Mutations in an antibody Fv directed at a DUF6455 domain-containing protein

Target, a DUF6455 domain-containing protein from Paracoccaceae: MIGYSETPLAWGLTRGMARVLGVNLAAAVVEGWLSRKELGHLVDRCEACSQKAACSAWLATAAGGPCPPVFCPNKSALEVLSLRH

Starting Fv: VH: DVQLQESGPSLVKPSQTLSLTCSVTGDSVDDHILSWIRKFPGNRLEYMGFVNLKGKVEYNPSLKSRISITRDTSKNQYYLDLNSVTTEDTATYYCANYLGNYWGQGTLVTVSA VL: DIVLTQSPATLSVTPGNSVSLSCRASQSIRSKLHWYQQKSHESPRLLIKYASTLESGIPSRFSGSGSGTDFTLSINSVETEDFGMYFCQQLYSLLFTFGGGTKLEIK

Co-folded model of the target and the binder:
Amino acid sequence: MIGYSETPLAWGLTRGMARVLGVNLAAAVVEGWLSRKELGHLVDRCEACSQKAACSAWLATAAGGPCPPVFCPNKSALEVLSLRH
Amino acid sequence: DVQLQESGPSLVKPSQTLSLTCSVTGDSVDDHILSWIRKFPGNRLEYMGFVNLKGKVEYNPSLKSRISITRDTSKNQYYLDLNSVTTEDTATYYCANYLGNYWGQGTLVTVSA
Amino acid sequence: DIVLTQSPATLSVTPGNSVSLSCRASQSIRSKLHWYQQKSHESPRLLIKYASTLESGIPSRFSGSGSGTDFTLSINSVETEDFGMYFCQQLYSLLFTFGGGTKLEIK
């Protein structure tokens, strides 16, 4: 069944960007900083993003950088989460 | 498209408790981290505090002994209680989400004897 | 506490000209600064997120720049609808303080 798309690249980029910024997405949901609905939106924005190759390259060289790259559609959402996690 | 609307008294006497309600429509209160912000005469804005998705609160330290923010998921509302008010608490009170991209219209509360 | 100092307090401009508004933080807040517009009898309206990201639905004549302690909101070719108050807000440390505001008024 392909009732909803599994988007492993978009999901991997979403989690990877969060991890580089020190954000644990699962913990954020459990602790009340991120709704499941917004988690879905983060992944959807990465799926629709035209900069996936640039994102992969940035993630490969990032060492817990101070903020997401300017092109990232999740920049502001992840920066807010990095205050807590 | 979430919408926020403040309601409550426009006049409160000193030493009483100011109680305001924010009604949330278009989405569940459970999907938003929700805050109270006030604007004093003279255009100074003050962040009062927020309640997160699990009901945990954070308060401005200057208000911490007097403020309570709560919510009621069944009514899709969240609330501000500010105890022991003085005339210095006269302000326009706003409900807003944590990120600041949704705001209520604001309600002016005057504290006067 | 992180203090945000906005300057000038009042800025008079003829429509069609461009302006820059300053917000200075008392310590580095990296890029964790929002800009809001508030017109008379309205609620604040988010313009710029995280120093430089334009909020959806905001005209492209608005832009933000800066990091660390010095931040600028720029309005290219000011329109009559742009007059009002402008506030910066830091999101670096809880609880998110606001600057004192800049009033943009017609010259």
């Amino acid at each position: 069944m392909i009732g909803y798309s599994e988007t492993p690249l978009a999901w991997g980029l979403t989690r990877g960007m969060a991890r580089v910024l020190g954000v644990n997405l699962a913990a954020a949901v459990v602790e009340g900083w991120l709704s499941r609905k917004e988690l879905g939106h983060l992944v959807d924005r990465c799926e629709a993003c035209s900069q996936k190759a640039a994102c992969s390259a940035w993630l490969a060289t990032a060492a817990g950088g101070p903020c997401p790259p300017v092109f990232c559609p999740n920049k502001s959402a992840l920066e807010v989460l990095s205050l807590r996690h | 498209d979430v919408q926020l609307q403040e309601s409550g008294p426009s006049l409160v006497k000193p030493s009483q408790t100011l109680s305001l309600t924010c009604s949330v429509t278009g989405d569940s209160v459970d999907d938003h981290i929700l805050s109270w912000i006030r604007k004093f005469p003279g255009n100074r804005l003050e962040y009062m505090g927020f309640v997160n998705l699990k009901g945990k609160v954070e308060y401005n330290p200057s208000l911490k002994s007097r403020i309570s923010i709560t919510r009621d998921t069944s009514k899709n509302q969240y609330y501000l209680d500010l105890n022991s008010v003085t005339t210095e608490d006269t302000a326009t009170y706003y409900c807003a989400n944590y990120l600041g991209n949704y705001w209520g219209q604001g309600t002016l509360v005057t504290v006067s004897a | 506490d992180i203090v945000l100092t906005q300057s000038p307090a009042t800025l008079s401009v003829t429509p069609g000209n461009s302006v820059s508004l300053s917000c200075r933080a008392s310590q580095s807040i990296r890029s964790k600064l929002h800009w809001y517009q508030q017109k008379s009898h309205e609620s604040p309206r988010l313009l710029i997120k995280y120093a430089s990201t334009l909020e959806s639905g905001i005209p492209s004549r608005f832009s933000g720049s800066g990091s660390g302690t010095d931040f600028t909101l720029s309005i290219n070719s000011v329109e009559t609808e742009d007059f009002g108050m402008y506030f910066c807000q830091q999101l670096y440390s809880l609880l998110f303080t606001f600057g004192g505001g800049t009033k943009l008024e017609i010259k």

Residues are numbered sequentially along each chain. The site combines a loop, target G32 to S35, and its flanking helices with a helical stretch from target K75 to R84. Heavy CDR-H1 and CDR-H2 meet the loop, while heavy CDR-H3 and the light chain meet the helical stretch. All structures and outcomes are computed rather than measured, each effect coming from a comparison of predicted interfaces.

1. Heavy I33P replaces a CDR-H1 isoleucine that packs against target W33. With proline in place, the binder is predicted to underperform the starting design, which remains the best design so far. Proline still touches the tryptophan, but light Y50 no longer packs against target V80. The rigid ring may alter how the Fv sits.

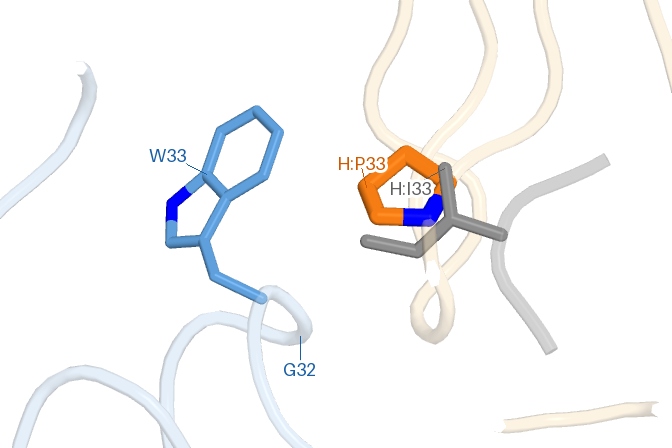
Heavy I33P near target G32 and W33, with the old side chain gray, the new one orange and target residues blue. The close-ups each come from a single predicted structure, whose polar contacts are dashed; the text goes by what most predictions agree on, which may be fewer bonds.

2. Heavy N52I/L53F and light R30Y are applied together. Heavy N52 and L53 lie against the target loop, hydrogen-bonding to the backbone of target E31 and G32 respectively, while light R30 grazes target P66. Predicted binding is weaker, and the mutations are dropped. The pose shifts and both bonds disappear, leaving heavy I52 on target W33 and V80, and heavy F53 on target L34 and E38. Isoleucine lacks asparagine's polar amide, which may loosen the hold on the loop.

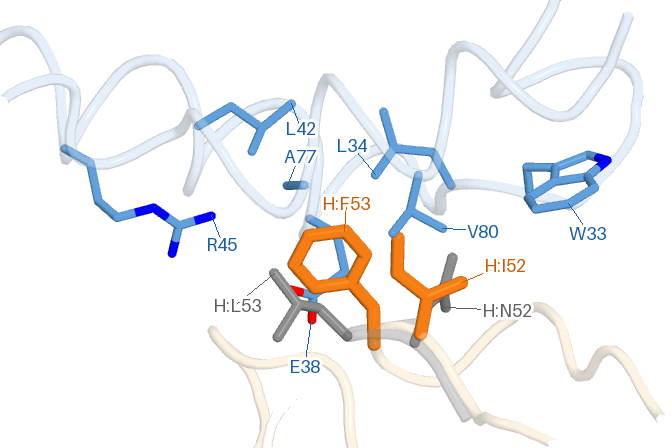
Heavy N52I/L53F near target W33, L34, E38 and V80, with the old binder superposed on the new pose.

3. Heavy L53A and light R30G/K49R alter the leucine covering target G32, L34 and S35, the peripheral arginine, and a framework lysine resting on target S76. With these mutations, modelled binding weakens, and none is kept. Light R49 hydrogen-bonds to target S76. Heavy A53 keeps its backbone bond but cannot reach target L34 or S35, a plausible cost that this combination does not isolate.

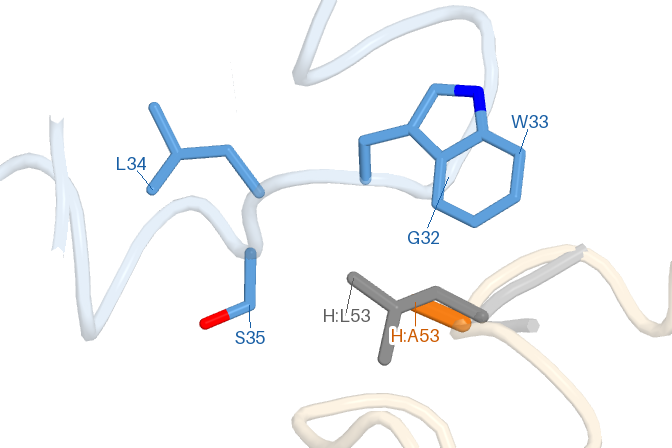
Heavy L53A beside target G32, W33, L34 and S35.

4. Heavy Y98L changes a CDR-H3 tyrosine that packs against target V80. The variant's affinity is estimated to be close to that of the best design so far, which stays. In a shifted pose, the leucine meets target W33 and light Y50 leaves target V80. One hydrophobic contact may be compensating for others.

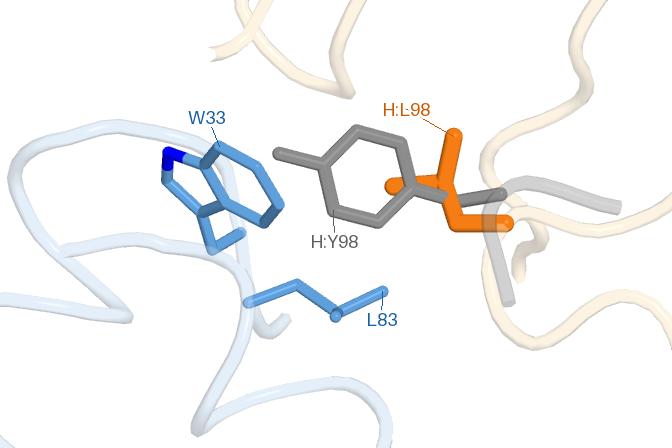
Heavy Y98L near target W33 and L83, with the old binder superposed on the new pose.

5. Heavy D31G and light Y50D/L94I remove a tyrosine that covers target S76, E79 and V80 and hydrogen-bonds to the V80 backbone, along with two marginal residues. The prediction is a roughly equivalent binder, which is not adopted. Light D50 brings negative charge close to target E79, but light I94 packs against target R84, and heavy D30 and light K32 gain bonds to the target backbone. These gains may offset the missing ring.

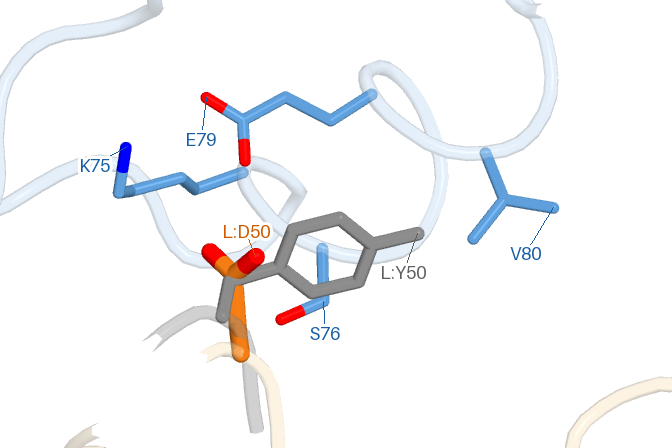
Light Y50D beside target K75, S76, E79 and V80.

6. Heavy L53I exchanges the leucine on target G32, L34 and S35 for its isomer. With isoleucine in place, the binder is predicted to match the best design so far, and leucine stays. Both the packing and the backbone bond to target G32 survive, suggesting that either branched side chain of this size fits.

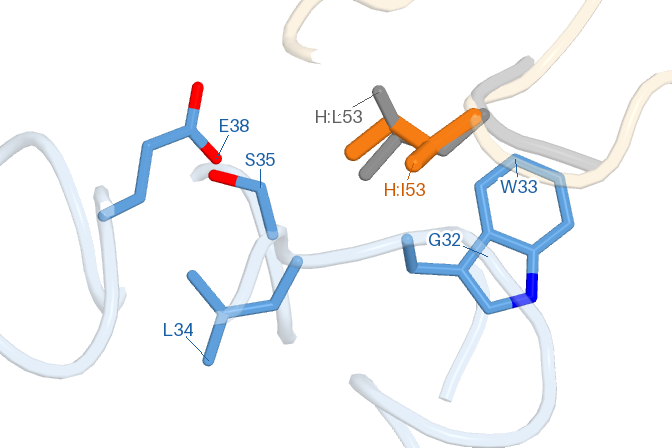
Heavy L53I beside target G32 to S35 and E38.

7. Heavy L53P/K56Y and light Y50A change the loop-binding leucine, a lysine without stable contacts, and the tyrosine on target S76, E79 and V80. Predicted binding is far weaker, and the set is discarded. No reliable pose emerges, so explanation is tentative. Proline has no backbone NH and restricts loop geometry, while alanine removes an aromatic surface, so both halves of the interface may suffer.

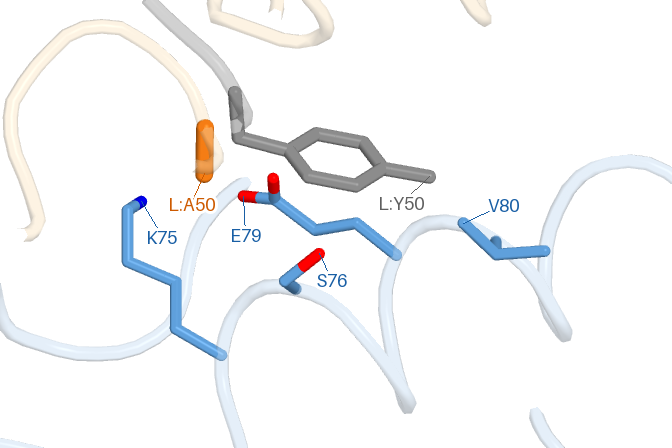
Light Y50A with target K75, S76, E79 and V80.

8. Heavy D27A/I33W and light K32L replace a non-contacting aspartate, the isoleucine on target W33, and a lysine that hydrogen-bonds to target S82 and packs against L83. Modelled binding holds about steady, and the mutations are not retained. Heavy W33 packs against target W33 and R84 and bonds to the former's backbone. Light L32 moves onto target S76, E79 and V80, and light R30 forms a salt bridge with target E79. Light Y50 loses target E79 and V80, so gains and losses appear to cancel.

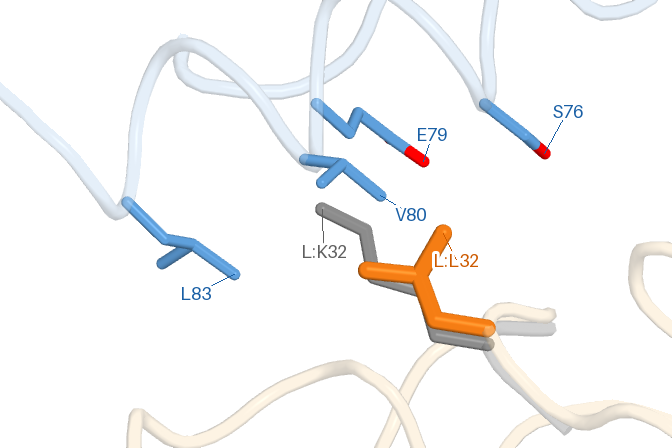
Light K32L near target S76, E79, V80 and L83, with the old binder superposed on the new pose.

9. Heavy N52I/K54R and light Y50L affect the asparagine bonded to target E31, a lysine on target G32, and the tyrosine on target S76, E79 and V80. Affinity is estimated to be far below that of the best design so far, and the variant is dropped. Its placement is too uncertain to read contacts from. Removing both the amide and the phenol may strip hydrogen bonds from the two halves of the site at once.

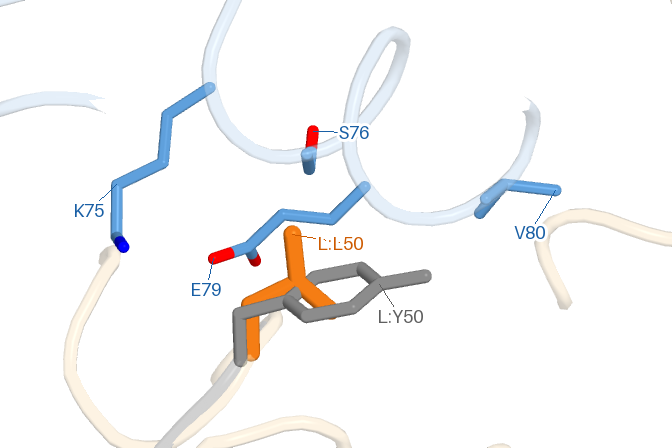
Light Y50L near target K75, S76, E79 and V80, with the variant superposed on the earlier design's pose.

10. Light Y92M changes a CDR-L3 tyrosine that only brushes target L83. The computed verdict is an essentially equivalent binder, and tyrosine stays. Methionine makes similarly slight contact, so this position probably contributes little.

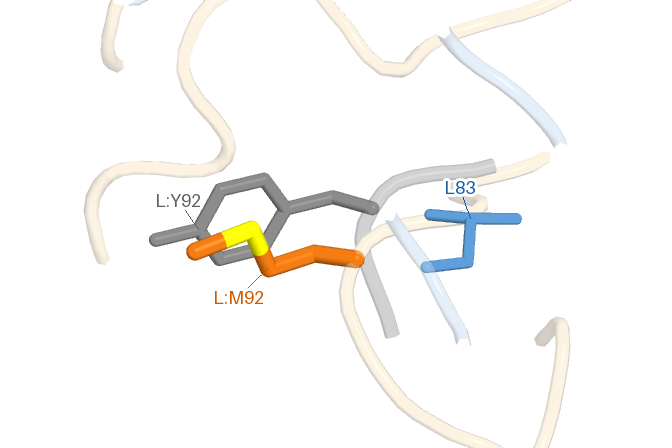
Light Y92M near target L83.

11. Heavy F50D/L53R and light L94G replace the phenylalanine on target W33, the loop-binding leucine, and a leucine grazing target R84. The binder is predicted to underperform the best design so far and is set aside. Heavy D50 and R53 form salt bridges with target R84 and E38 respectively, but the aromatic packing and the backbone bond to target G32 are gone. Charge pairs, which compete with water, seem a poor exchange here.

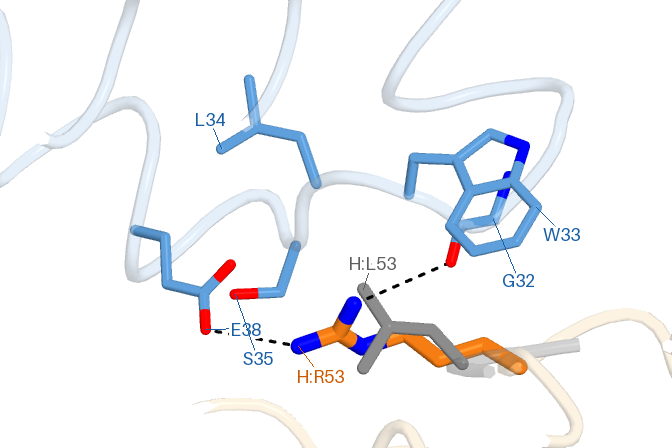
Heavy L53R beside target G32 to S35 and E38.

12. Heavy L53F alone enlarges the residue lying over target G32, L34 and S35. Predicted binding is weaker, so leucine remains. Phenylalanine keeps these contacts and the backbone bond, and also touches target W33. The contacts do not explain the decline, although a flat ring may fit less comfortably than a branched chain.

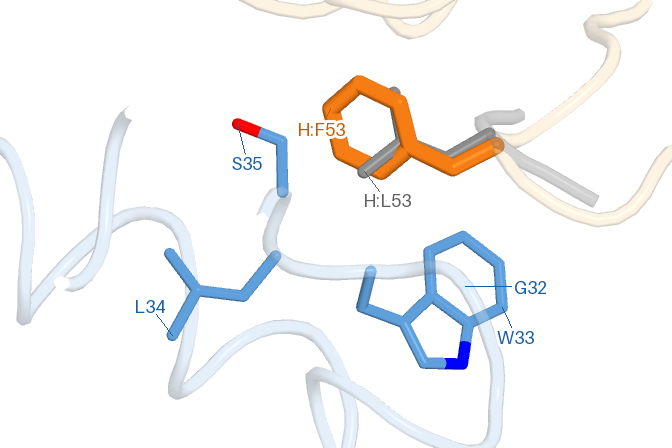
Heavy L53F beside target G32, W33, L34 and S35.

13. Light K32R changes the CDR-L1 lysine that hydrogen-bonds to target S82 and packs against L83. With this mutation, modelled binding improves, and the variant becomes the best design so far. Arginine has the same partners, so no new contact accounts for the gain. Its longer reach and broad guanidinium group may make those interactions more favorable.

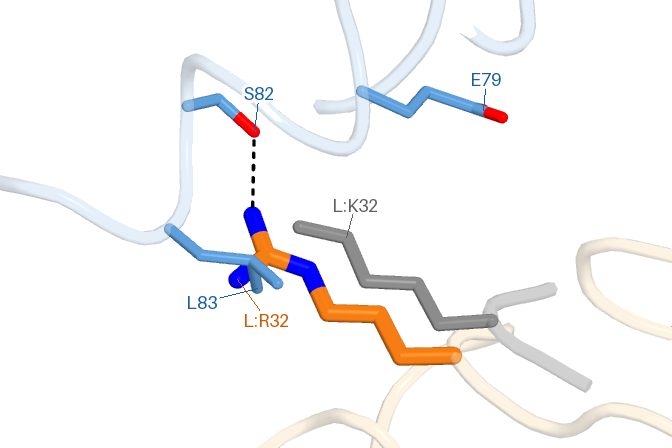
Light K32R beside target E79, S82 and L83.

14. Heavy L99A/N101E and light L94S are added to the light R32 design. Heavy L99 packs against target V80, heavy N101 has no stable contact, and light L94 now rests on target R84. Affinity is estimated to be higher than that of the best design so far, and all three mutations are carried forward. Heavy A99 still touches target V80, while heavy E101 and light S94 make no lasting contact. Heavy E58 gains a salt bridge with target R84, and light L91 packs against target L83, although light R32 trades its bond to target S82 for one to that residue's backbone and light Y50 leaves target S76. Smaller side chains may let this helix end settle closer, but no single mutation can be credited.

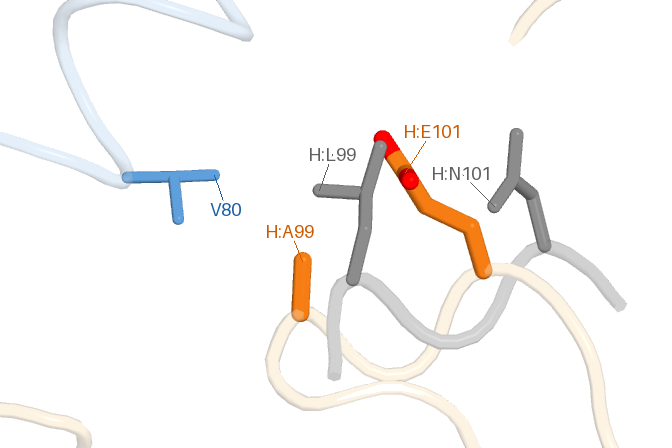
Heavy L99A/N101E with target V80.

15. Heavy L53F is tried in this new background, where leucine still covers target G32, L34 and S35. The prediction is an impaired binder, and the mutation is dropped. The ring again reaches target W33, and new bonds form along the loop. However, heavy D31 approaches the like-charged target E38, and light K49 and Y50 lose hydrogen bonds to target S76 and V80. The extra bulk may tilt the Fv.

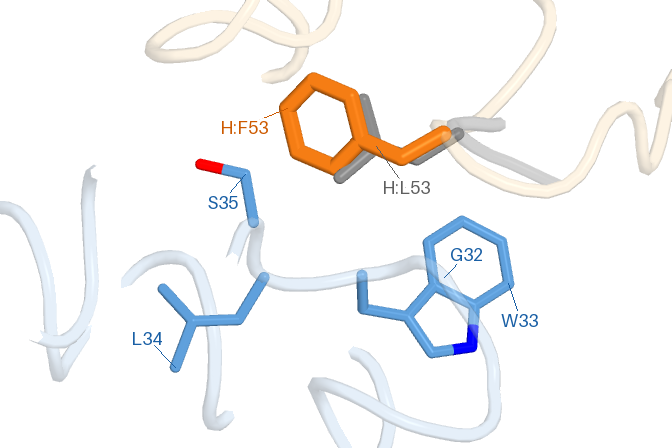
Heavy L53F with target G32, W33, L34 and S35.

16. Heavy S28H/N52F and light L91F alter a non-contacting serine, the asparagine bonded to target E31, and the leucine on target L83. The binder is predicted to fall far short of the best design so far and is discarded. No dependable pose is found. Phenylalanine cannot supply the amide's hydrogen bond, and either new phenyl ring could crowd the interface.

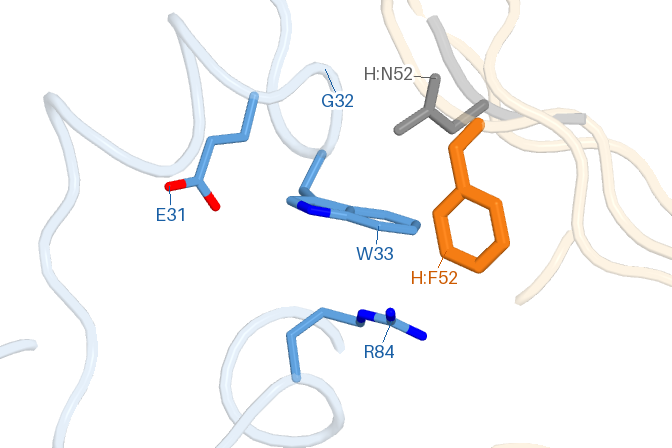
Heavy N52F near target E31, G32, W33 and R84, with the variant superposed on the earlier design's pose.

17. Heavy V29Y/Y98D and light T53E replace a non-contacting valine, the tyrosine that packs against target V80 and now hydrogen-bonds to R84, and a threonine skimming target K75 and S76. Predicted binding is weaker, and the set is not kept. Heavy Y29 touches target K37, and heavy D98 pairs with target R84, but heavy E58 loses that salt bridge. Light E53 pairs with target K75 while approaching the negative E79. The new charges probably fail to repay this repulsion and the lost hydrophobic packing.

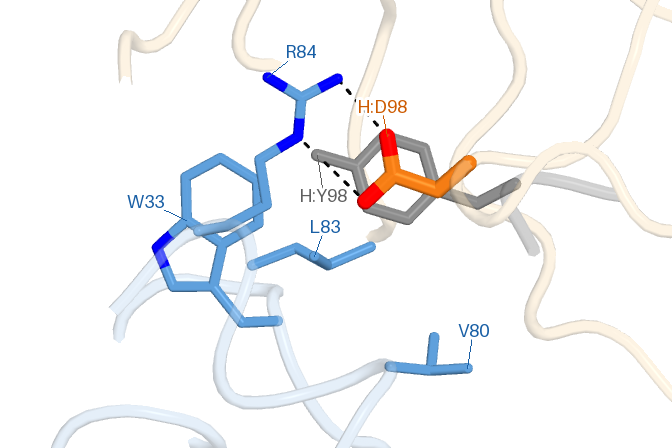
Heavy Y98D beside target W33, V80, L83 and R84.

The overall best design comes from step 14 and carries heavy L99A/N101E and light K32R/L94S. It is predicted to bind better than the start, with moderate confidence in its interface.

Final Fv: VH: DVQLQESGPSLVKPSQTLSLTCSVTGDSVDDHILSWIRKFPGNRLEYMGFVNLKGKVEYNPSLKSRISITRDTSKNQYYLDLNSVTTEDTATYYCANYAGEYWGQGTLVTVSA VL: DIVLTQSPATLSVTPGNSVSLSCRASQSIRSRLHWYQQKSHESPRLLIKYASTLESGIPSRFSGSGSGTDFTLSINSVETEDFGMYFCQQLYSSLFTFGGGTKLEIK

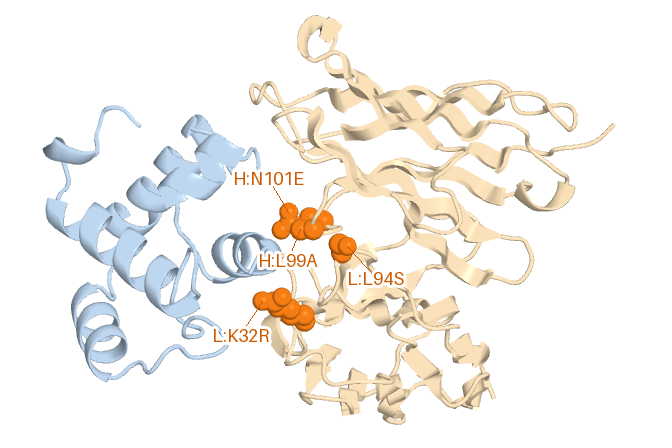
The final complex, with the target pale blue, the binder pale orange and side chains that differ from the start as orange spheres.

At the target loop, the predictions favor hydrophobic heavy I33 and F50 against target W33, an amide at heavy 52 for the target E31 backbone, and leucine or isoleucine at heavy 53, whose backbone pairs with target G32. Along the helical stretch, they favor arginine over lysine at light 32 for target S82 and L83, nonpolar contact with target V80 and L83 from heavy Y98 and A99 and light L91, and heavy E58 opposite target R84. Light Y50 covers target E79 and V80, although one combination tolerates its loss.

The predictions disfavor proline at heavy 33 and phenylalanine at heavy 53, each tested alone. On the weaker evidence of combined mutations, they also disfavor hydrophobic replacements for heavy N52, shrinking heavy L53, and trading aromatic packing on target W33 or V80 for salt bridges.